The target is a bacterial HEPN domain-containing protein.

Target sequence: MKSETKIWLDYAEENLKSSKILLDNKLYNPSLQNTQQSVEKALKAIVVEYGINLKRTHDILELKYLLQRKDIIVNISDDECDLLNAIYLPSKYPMLGNHL

Starting minibinder: MAKEYTREELIELFKEVKEAIEKGDVDKLDEKKIFLYIIYVLLDPNAVEKAFEEGGIDPDEEKNLAKELVKKYLEKFSKENLKLIEEFKEKNQ

Predicted starting complex, target first:
């Protein structure tokens, strides 16, 4: 396993543990944020290990499709990936950050 | 998913999701509607509060309903992500 891959996995596992602790304490927004970060980092770790050319991206759907080209099944639906992307970048949904 | 929602559309979305929860029919909803509900109720409190005040909807009730929905998805994402990490580590040492 490449050193960079292990760094991504270590961070993904830290976010995963944090998300569970936060959920257990009913802190839903921080739990969502840590869950999104954990999924993104886990997918990036796999992309890096397979030598796939990774652009700087936070798009979980793009990461999922890169892995599927290598026959790696990610059991998170396309709509669920869109939810996770919206958690990372709320302004992607125009009504979320728009207060007039 | 990139659709811009008016205040009236948000009120109708909130009523539809609430009715489905109360009837036990959440599984019949379009999943995109469930996700928009989670995003607007939990992640954008200003838009939600405006729609609740003007639509006569109790914001505390809606937040409690959204928390139950989001808990299920958080548990799923954590389980699937842990499974992915562990399978990958087992395969690659």
């Amino acid at each position: 396993m490449k050193s960079e891959t292990k760094i991504w996995l270590d961070y993904a596992e830290e976010n995963l543990k944090s998300s569970k602790i936060l959920l257990d304490n009913k802190l839903y927004n921080p739990s969502l944020q840590n869950t999104q970060q954990s999924v993104e980092k886990a997918l990036k770790a796999i992309v890096v290990e397979y030598g796939i050319n990774l652009k700087r991206t936070h798009d979980i759907l793009e990461l999922k499709y890169l892995l599927q080209r290598k026959d790696i099944i990610v059991n998170i639906s396309d709509d669920e990936c869109d939810l996770l992307n919206a958690i990372y970048l709320p302004s992607k949904y125009p009504m979320l950050g728009n207060h007039l | 998913m990139a659709k811009e929602y008016t205040r009236e559309e948000l009120i109708e979305l909130f009523k539809e999701v609430k009715e489905a929860i109360e009837k036990g029919d959440v599984d019949k909803l379009d999943e995109k509607k469930i996700f928009l509900y989670i995003i607007y109720v939990l992640l954008d409190p200003n838009a939600v509060e405006k729609a609740f005040e003007e639509g006569g909807i109790d914001p505390d009730e809606e937040k409690n309903l959204a928390k139950e929905l989001v808990k299920k998805y958080l548990e799923k994402f954590s389980k699937e992500n842990l499974k992915l990490i562990e399978e990958f580590k087992e395969k690659n040492q």

All structures and outcomes here are computed rather than measured, with each change in binding reflecting how a structure prediction rates that mutant's interface.

What does the swap L43Y do to the starting binder, which serves as the first template?

Prediction: The mutant ranks about level, so the template stays. In binder helix 2, L43 rests against target I87. Tyrosine hydrogen-bonds to target Q33 and the I87 backbone and reaches target P90 and L100, but these extra contacts bring no predicted advantage.

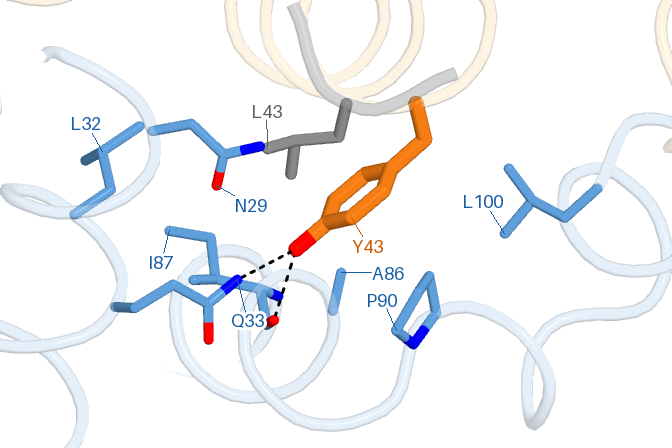
L43Y near target Q33, I87, P90 and L100, with the old side chain gray, the new one orange and target residues blue. Here and below, any dashes link polar atoms that lie close in one sampled model; only those that persist from model to model count as bonds in the text.

How does Y5F, in the binder's opening loop, fare?

Prediction: It ranks lower. Y5 only grazes target M95, whereas phenylalanine, lacking the hydroxyl, settles against it. Elsewhere, binder K71 gains target L23 and binder I39 loses target Y93. These small changes do not clearly explain the drop.

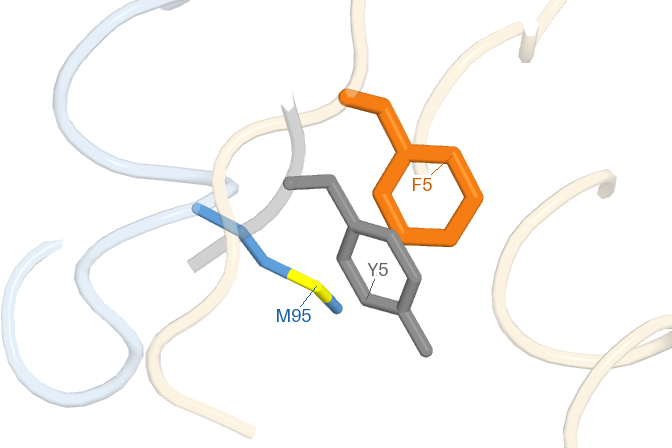
Y5F beside target M95.

What happens when E4Y and F88Y are made together?

Prediction: Predicted affinity decreases sharply. Binder loop residue E4 lies against target M95, while its replacement merely brushes target L96 and G97. In helix 4, F88 nestles among target T5, L9, I46, E49 and Y50, and tyrosine keeps only I46 and Y50. A hydroxyl may suit this largely nonpolar site poorly, though either swap could be responsible.

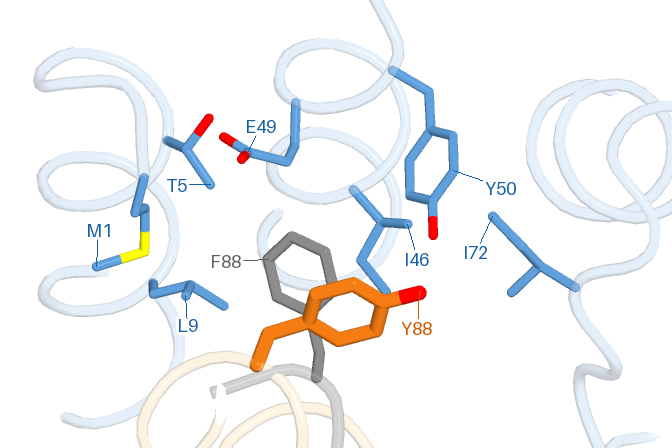
F88Y among target T5, L9, I46, E49 and Y50.

And if the binder takes Y40I with E80P?

Prediction: This mutant comes out far behind. In the template, Y40 of helix 2 contacts target M95 and L96, and E80 of helix 4 hydrogen-bonds to target N75. The mutant cannot be placed reliably on the target, so its contacts are unknown. Proline may disrupt helix 4, but its effect cannot be separated from the loss of the tyrosine.

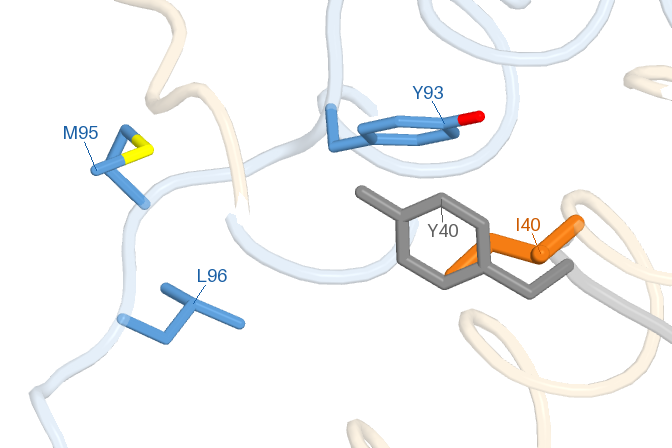
Y40I with target Y93, M95 and L96.

What comes of pairing L43F with K76F?

Prediction: The ranking hardly moves. Binder position 43 gives up target I87 for a glancing touch on L96. In helix 4, F76 still lies against target E80 but cannot form the lysine's salt bridge. That bridge may be dispensable, unless the swaps offset each other. Neither is kept.

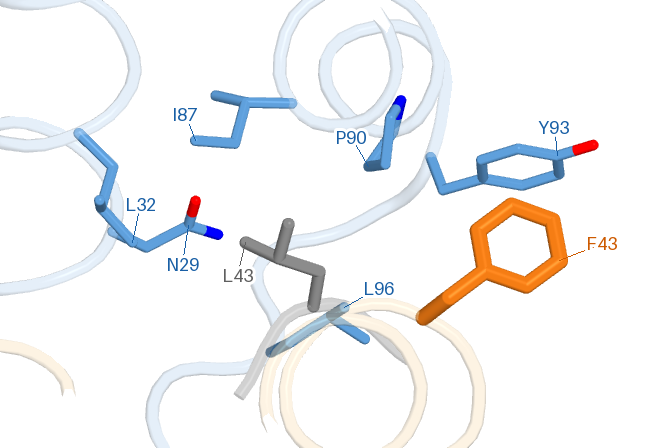
L43F near target I87, P90, Y93 and L96.

Where does F77I, in helix 4, rank?

Prediction: About even with the template, which stays. Binder F77 sits among target T35, E80, L83 and L84, and isoleucine holds all but L83. A smaller hydrophobic side chain appears able to do much the same job.

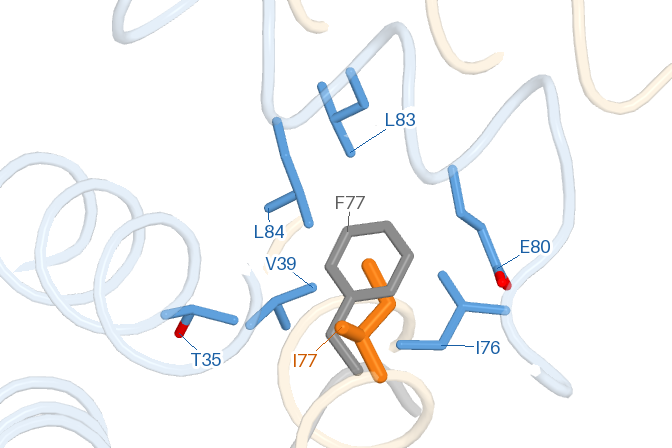
F77I among target T35, E80, L83 and L84.

Does L42V, in helix 2, change the picture?

Prediction: Predicted affinity is essentially unchanged, and the swap is set aside. Binder L42 skims target N29, while valine makes fuller contact with target N29 and I87. Neighbouring binder L43 loses I87, so the gain may amount to a trade.

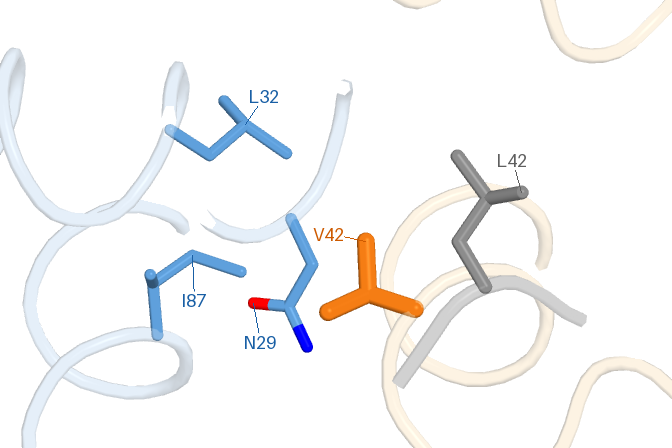
L42V with target N29, L32 and I87.

What is the effect of F35H, also in helix 2?

Prediction: The mutant ranks higher and becomes the template. Binder F35 lies against target D79, E80 and L83, and histidine keeps the last two. A smaller, polar ring plausibly suits this acidic patch better. The binder also shifts, so its E31 no longer sits near the like charge of target D79, and its I38, V41 and L42 meet target L83, H99 and A86, respectively. The benefit may come partly from this rearrangement.

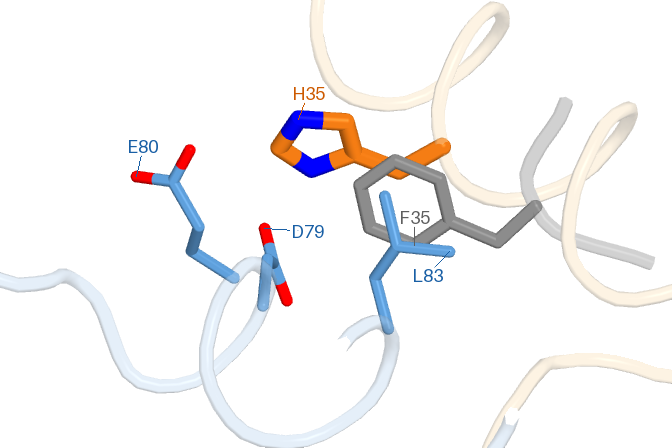
F35H beside target D79, E80 and L83.

How does L43Y fare on the template carrying H35?

Prediction: It comes out behind. In the shifted pose, binder L43 touches target A86, L89 and P90. Tyrosine retains these and adds target L96, while binder L84 loses target A42. The local contacts offer no clear reason for the decline.

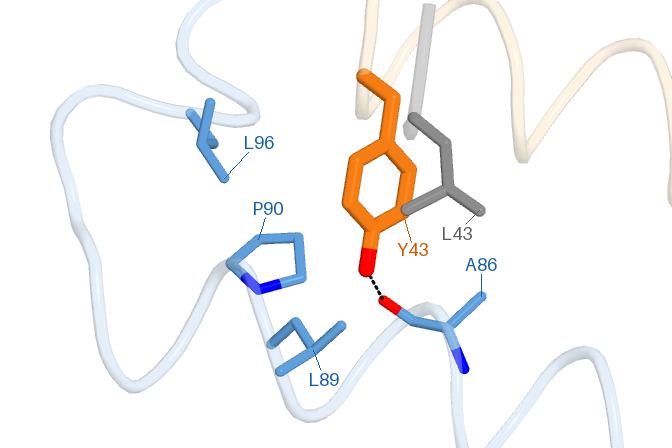
L43Y with target A86, L89, P90 and L96.

What about Y40I together with L42M?

Prediction: The pair ranks far lower. Binder position 40 has no consistent target partner before or after. At binder position 42, methionine keeps target I87 but exchanges A86 for L32, and binder L84 again loses target A42. This mutant alone cannot show which helix 2 swap is responsible.

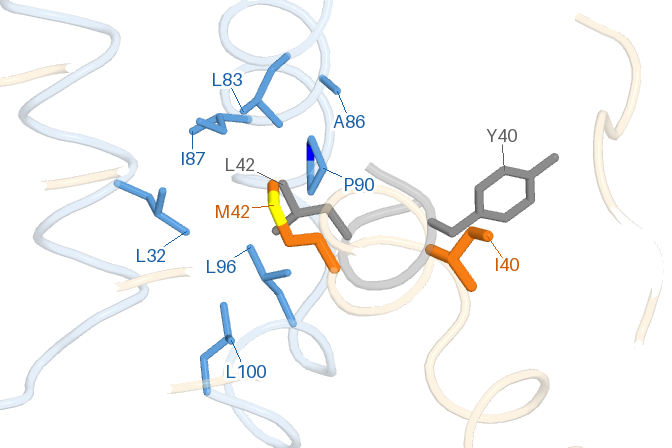
L42M and Y40I with target L32, A86, I87 and L96.

What does L74M do in helix 4?

Prediction: Predicted affinity decreases steeply. Binder L74 fits among target L23, S31, L32 and T35. Methionine trades T35 for target S19, and nearby binder K71, Y73 and F77 lose target Y28, L32 and V39, respectively. Branched leucine may seat this helix better than a longer, more flexible chain does.

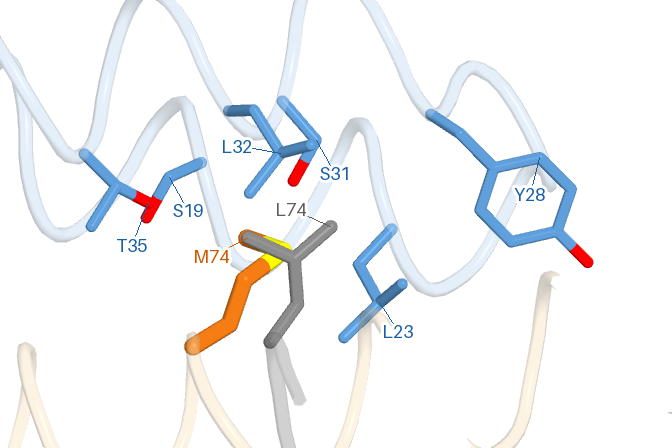
L74M among target S19, L23, S31, L32 and T35.

And L42M by itself?

Prediction: It falls far behind the template. Binder L42 rests on target A86 and I87, whereas methionine only brushes target N29 and L32. Binder I38, V41 and L43 also lose target L83, H99 and L89, suggesting that helix 2 sits less snugly. On this template, L42M needs no help from Y40I to cause a large drop.

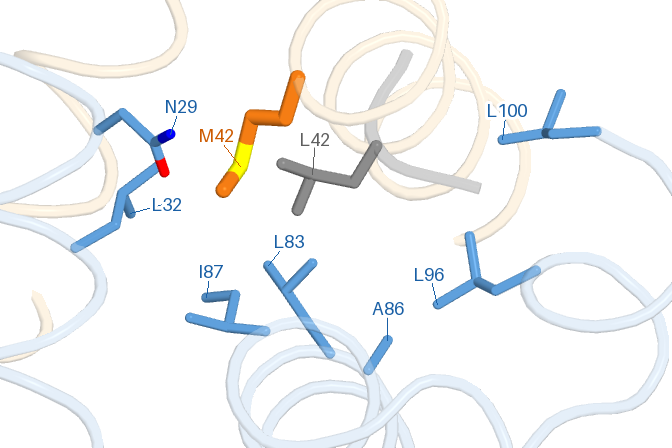
L42M near target N29, L32, A86 and I87.

What follows from D44F, in the loop after helix 2?

Prediction: Predicted affinity increases, and F44 joins H35 in the template. Binder D44 has no stable partner, while phenylalanine lies against target P90, a nonpolar ring that plausibly suits an aromatic neighbour. The pose shifts again. Binder L10 reaches target L100 and binder H35 hydrogen-bonds to the backbone of target D79, while the contacts that binder I38, V41 and L42 gained with F35H disappear.

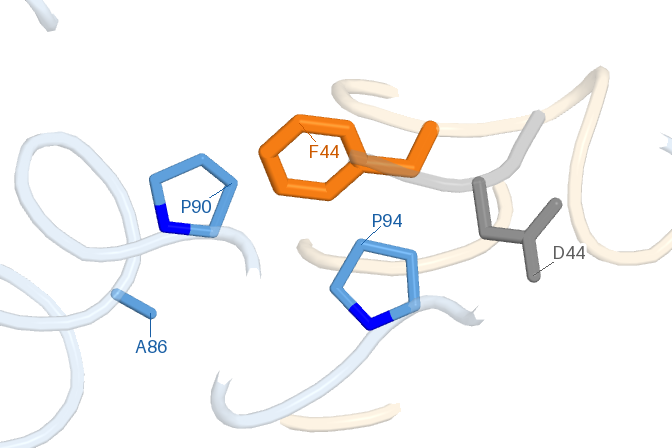
D44F near target A86, P90 and P94, with the old binder laid onto the new pose.

With H35 and F44 in place, where does L43Y rank?

Prediction: Far lower. Binder L43 now touches target L32, while tyrosine hydrogen-bonds to the backbone of target I87 and lies on target P90. Binder F44 loses P90, and binder L10 and A47 lose their hold on target L100. The tyrosine may compete with F44 for the same surface, which would explain why it costs more here than on earlier templates.

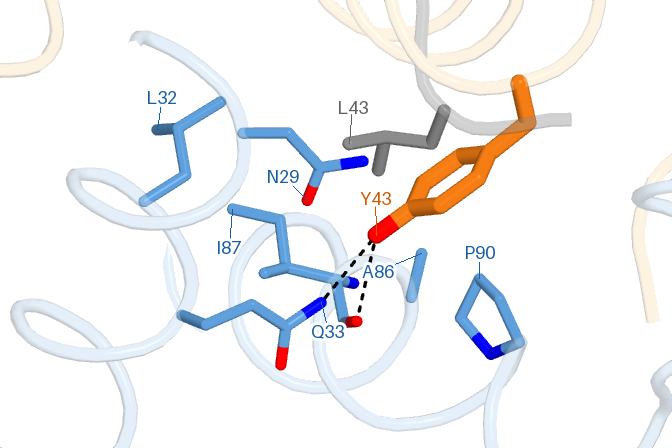
L43Y with target L32, I87 and P90.

How does the binder respond to N81A in helix 4?

Prediction: Its rank is about the same, and the template keeps N81. The asparagine hydrogen-bonds to the side chain and backbone of target S38 and touches target V39. Alanine contacts both residues without those bonds. They seem to add little net benefit, perhaps because they only replace bonds to water.

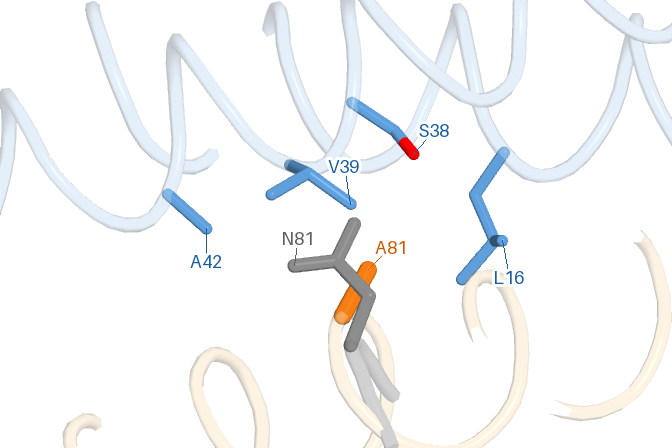
N81A beside target S38, V39 and A42.

What happens when M1Q and L42M go onto this template together?

Prediction: The mutant comes out ahead and becomes the template. At the binder's tip, M1 grazes target D82, while glutamine has no lasting contact. Binder position 42 keeps its backbone hydrogen bond to target N29 but no longer packs against that residue. These contacts do not explain the gain, and neither swap is tested alone on this template. L42M may be tolerated now because the changed pose has already moved position 42 off target A86.

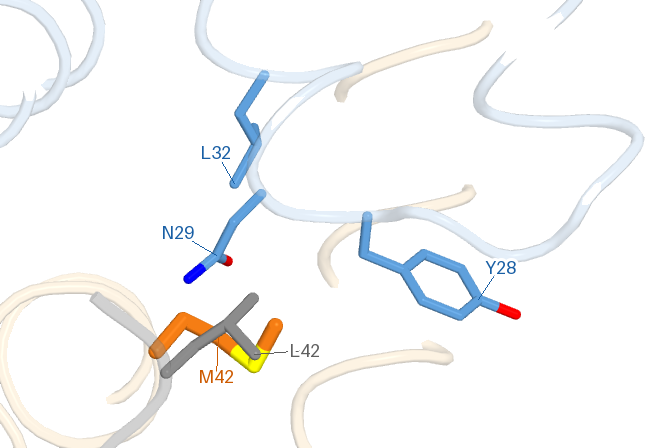
L42M near target Y28, N29 and L32.

What do K67L and V70P do together in helix 4?

Prediction: They rank far lower. Leucine preserves binder K67's contact with target Y28, but proline loses binder V70's contacts with target Y28 and L32. Farther away, binder L43 and F44 lose target I87 and P90. Proline may distort the helix, although the swaps are not tested separately.

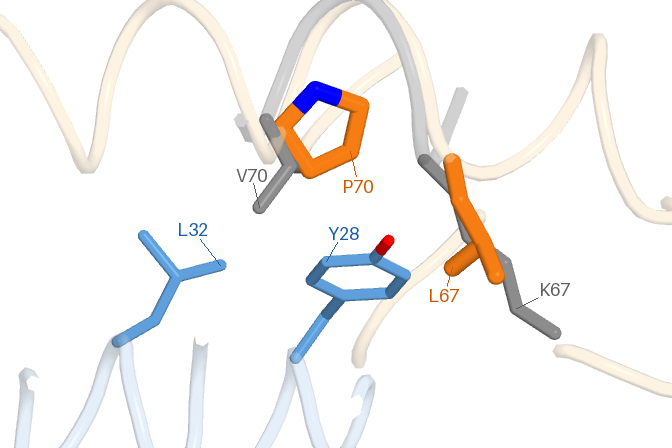
V70P and K67L with target Y28 and L32.

Which design ranks highest overall?

Prediction: The binder carrying M1Q, F35H, L42M and D44F. It ranks far higher than the start, and its interface is modelled with confidence.

Final sequence: QAKEYTREELIELFKEVKEAIEKGDVDKLDEKKIHLYIIYVMLFPNAVEKAFEEGGIDPDEEKNLAKELVKKYLEKFSKENLKLIEEFKEKNQ

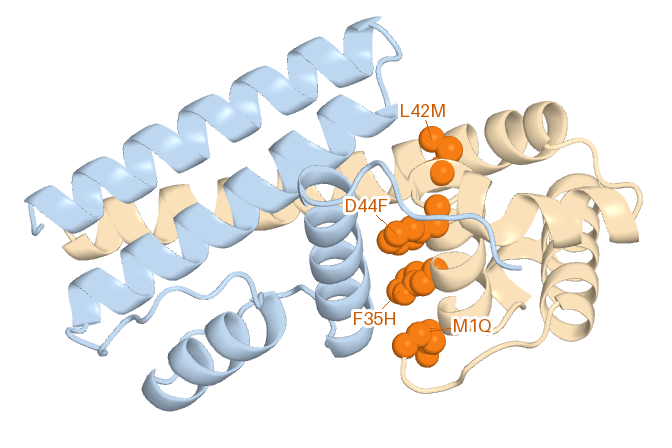
The final complex, with the target pale blue, the binder pale orange and side chains that differ from the start as orange spheres.

What does this target want from a binder?

The predictions favor a hydrophobic face on binder helix 4, where V70, L74, F77, I85 and F88 cover target residues including Y28, L32, T35, L9 and I46. Binder position 74 prefers leucine to methionine, while 77 accepts isoleucine and 81 can do without its hydrogen bonds.

Around binder helix 2, they favor histidine at 35 beside acidic target D79 and E80, and phenylalanine at 44 against target P90, in a pose that also engages target L100. Leucine remains a sound choice at binder 43, whereas methionine at 42 depends on context, coming out ahead only alongside Q1 and F44.

They argue against tyrosine at binder 43 once H35 is present, and against phenylalanine at 5. Prolines in helix 4, F88Y and Y40I also look best avoided, though each is seen only in combination with another swap.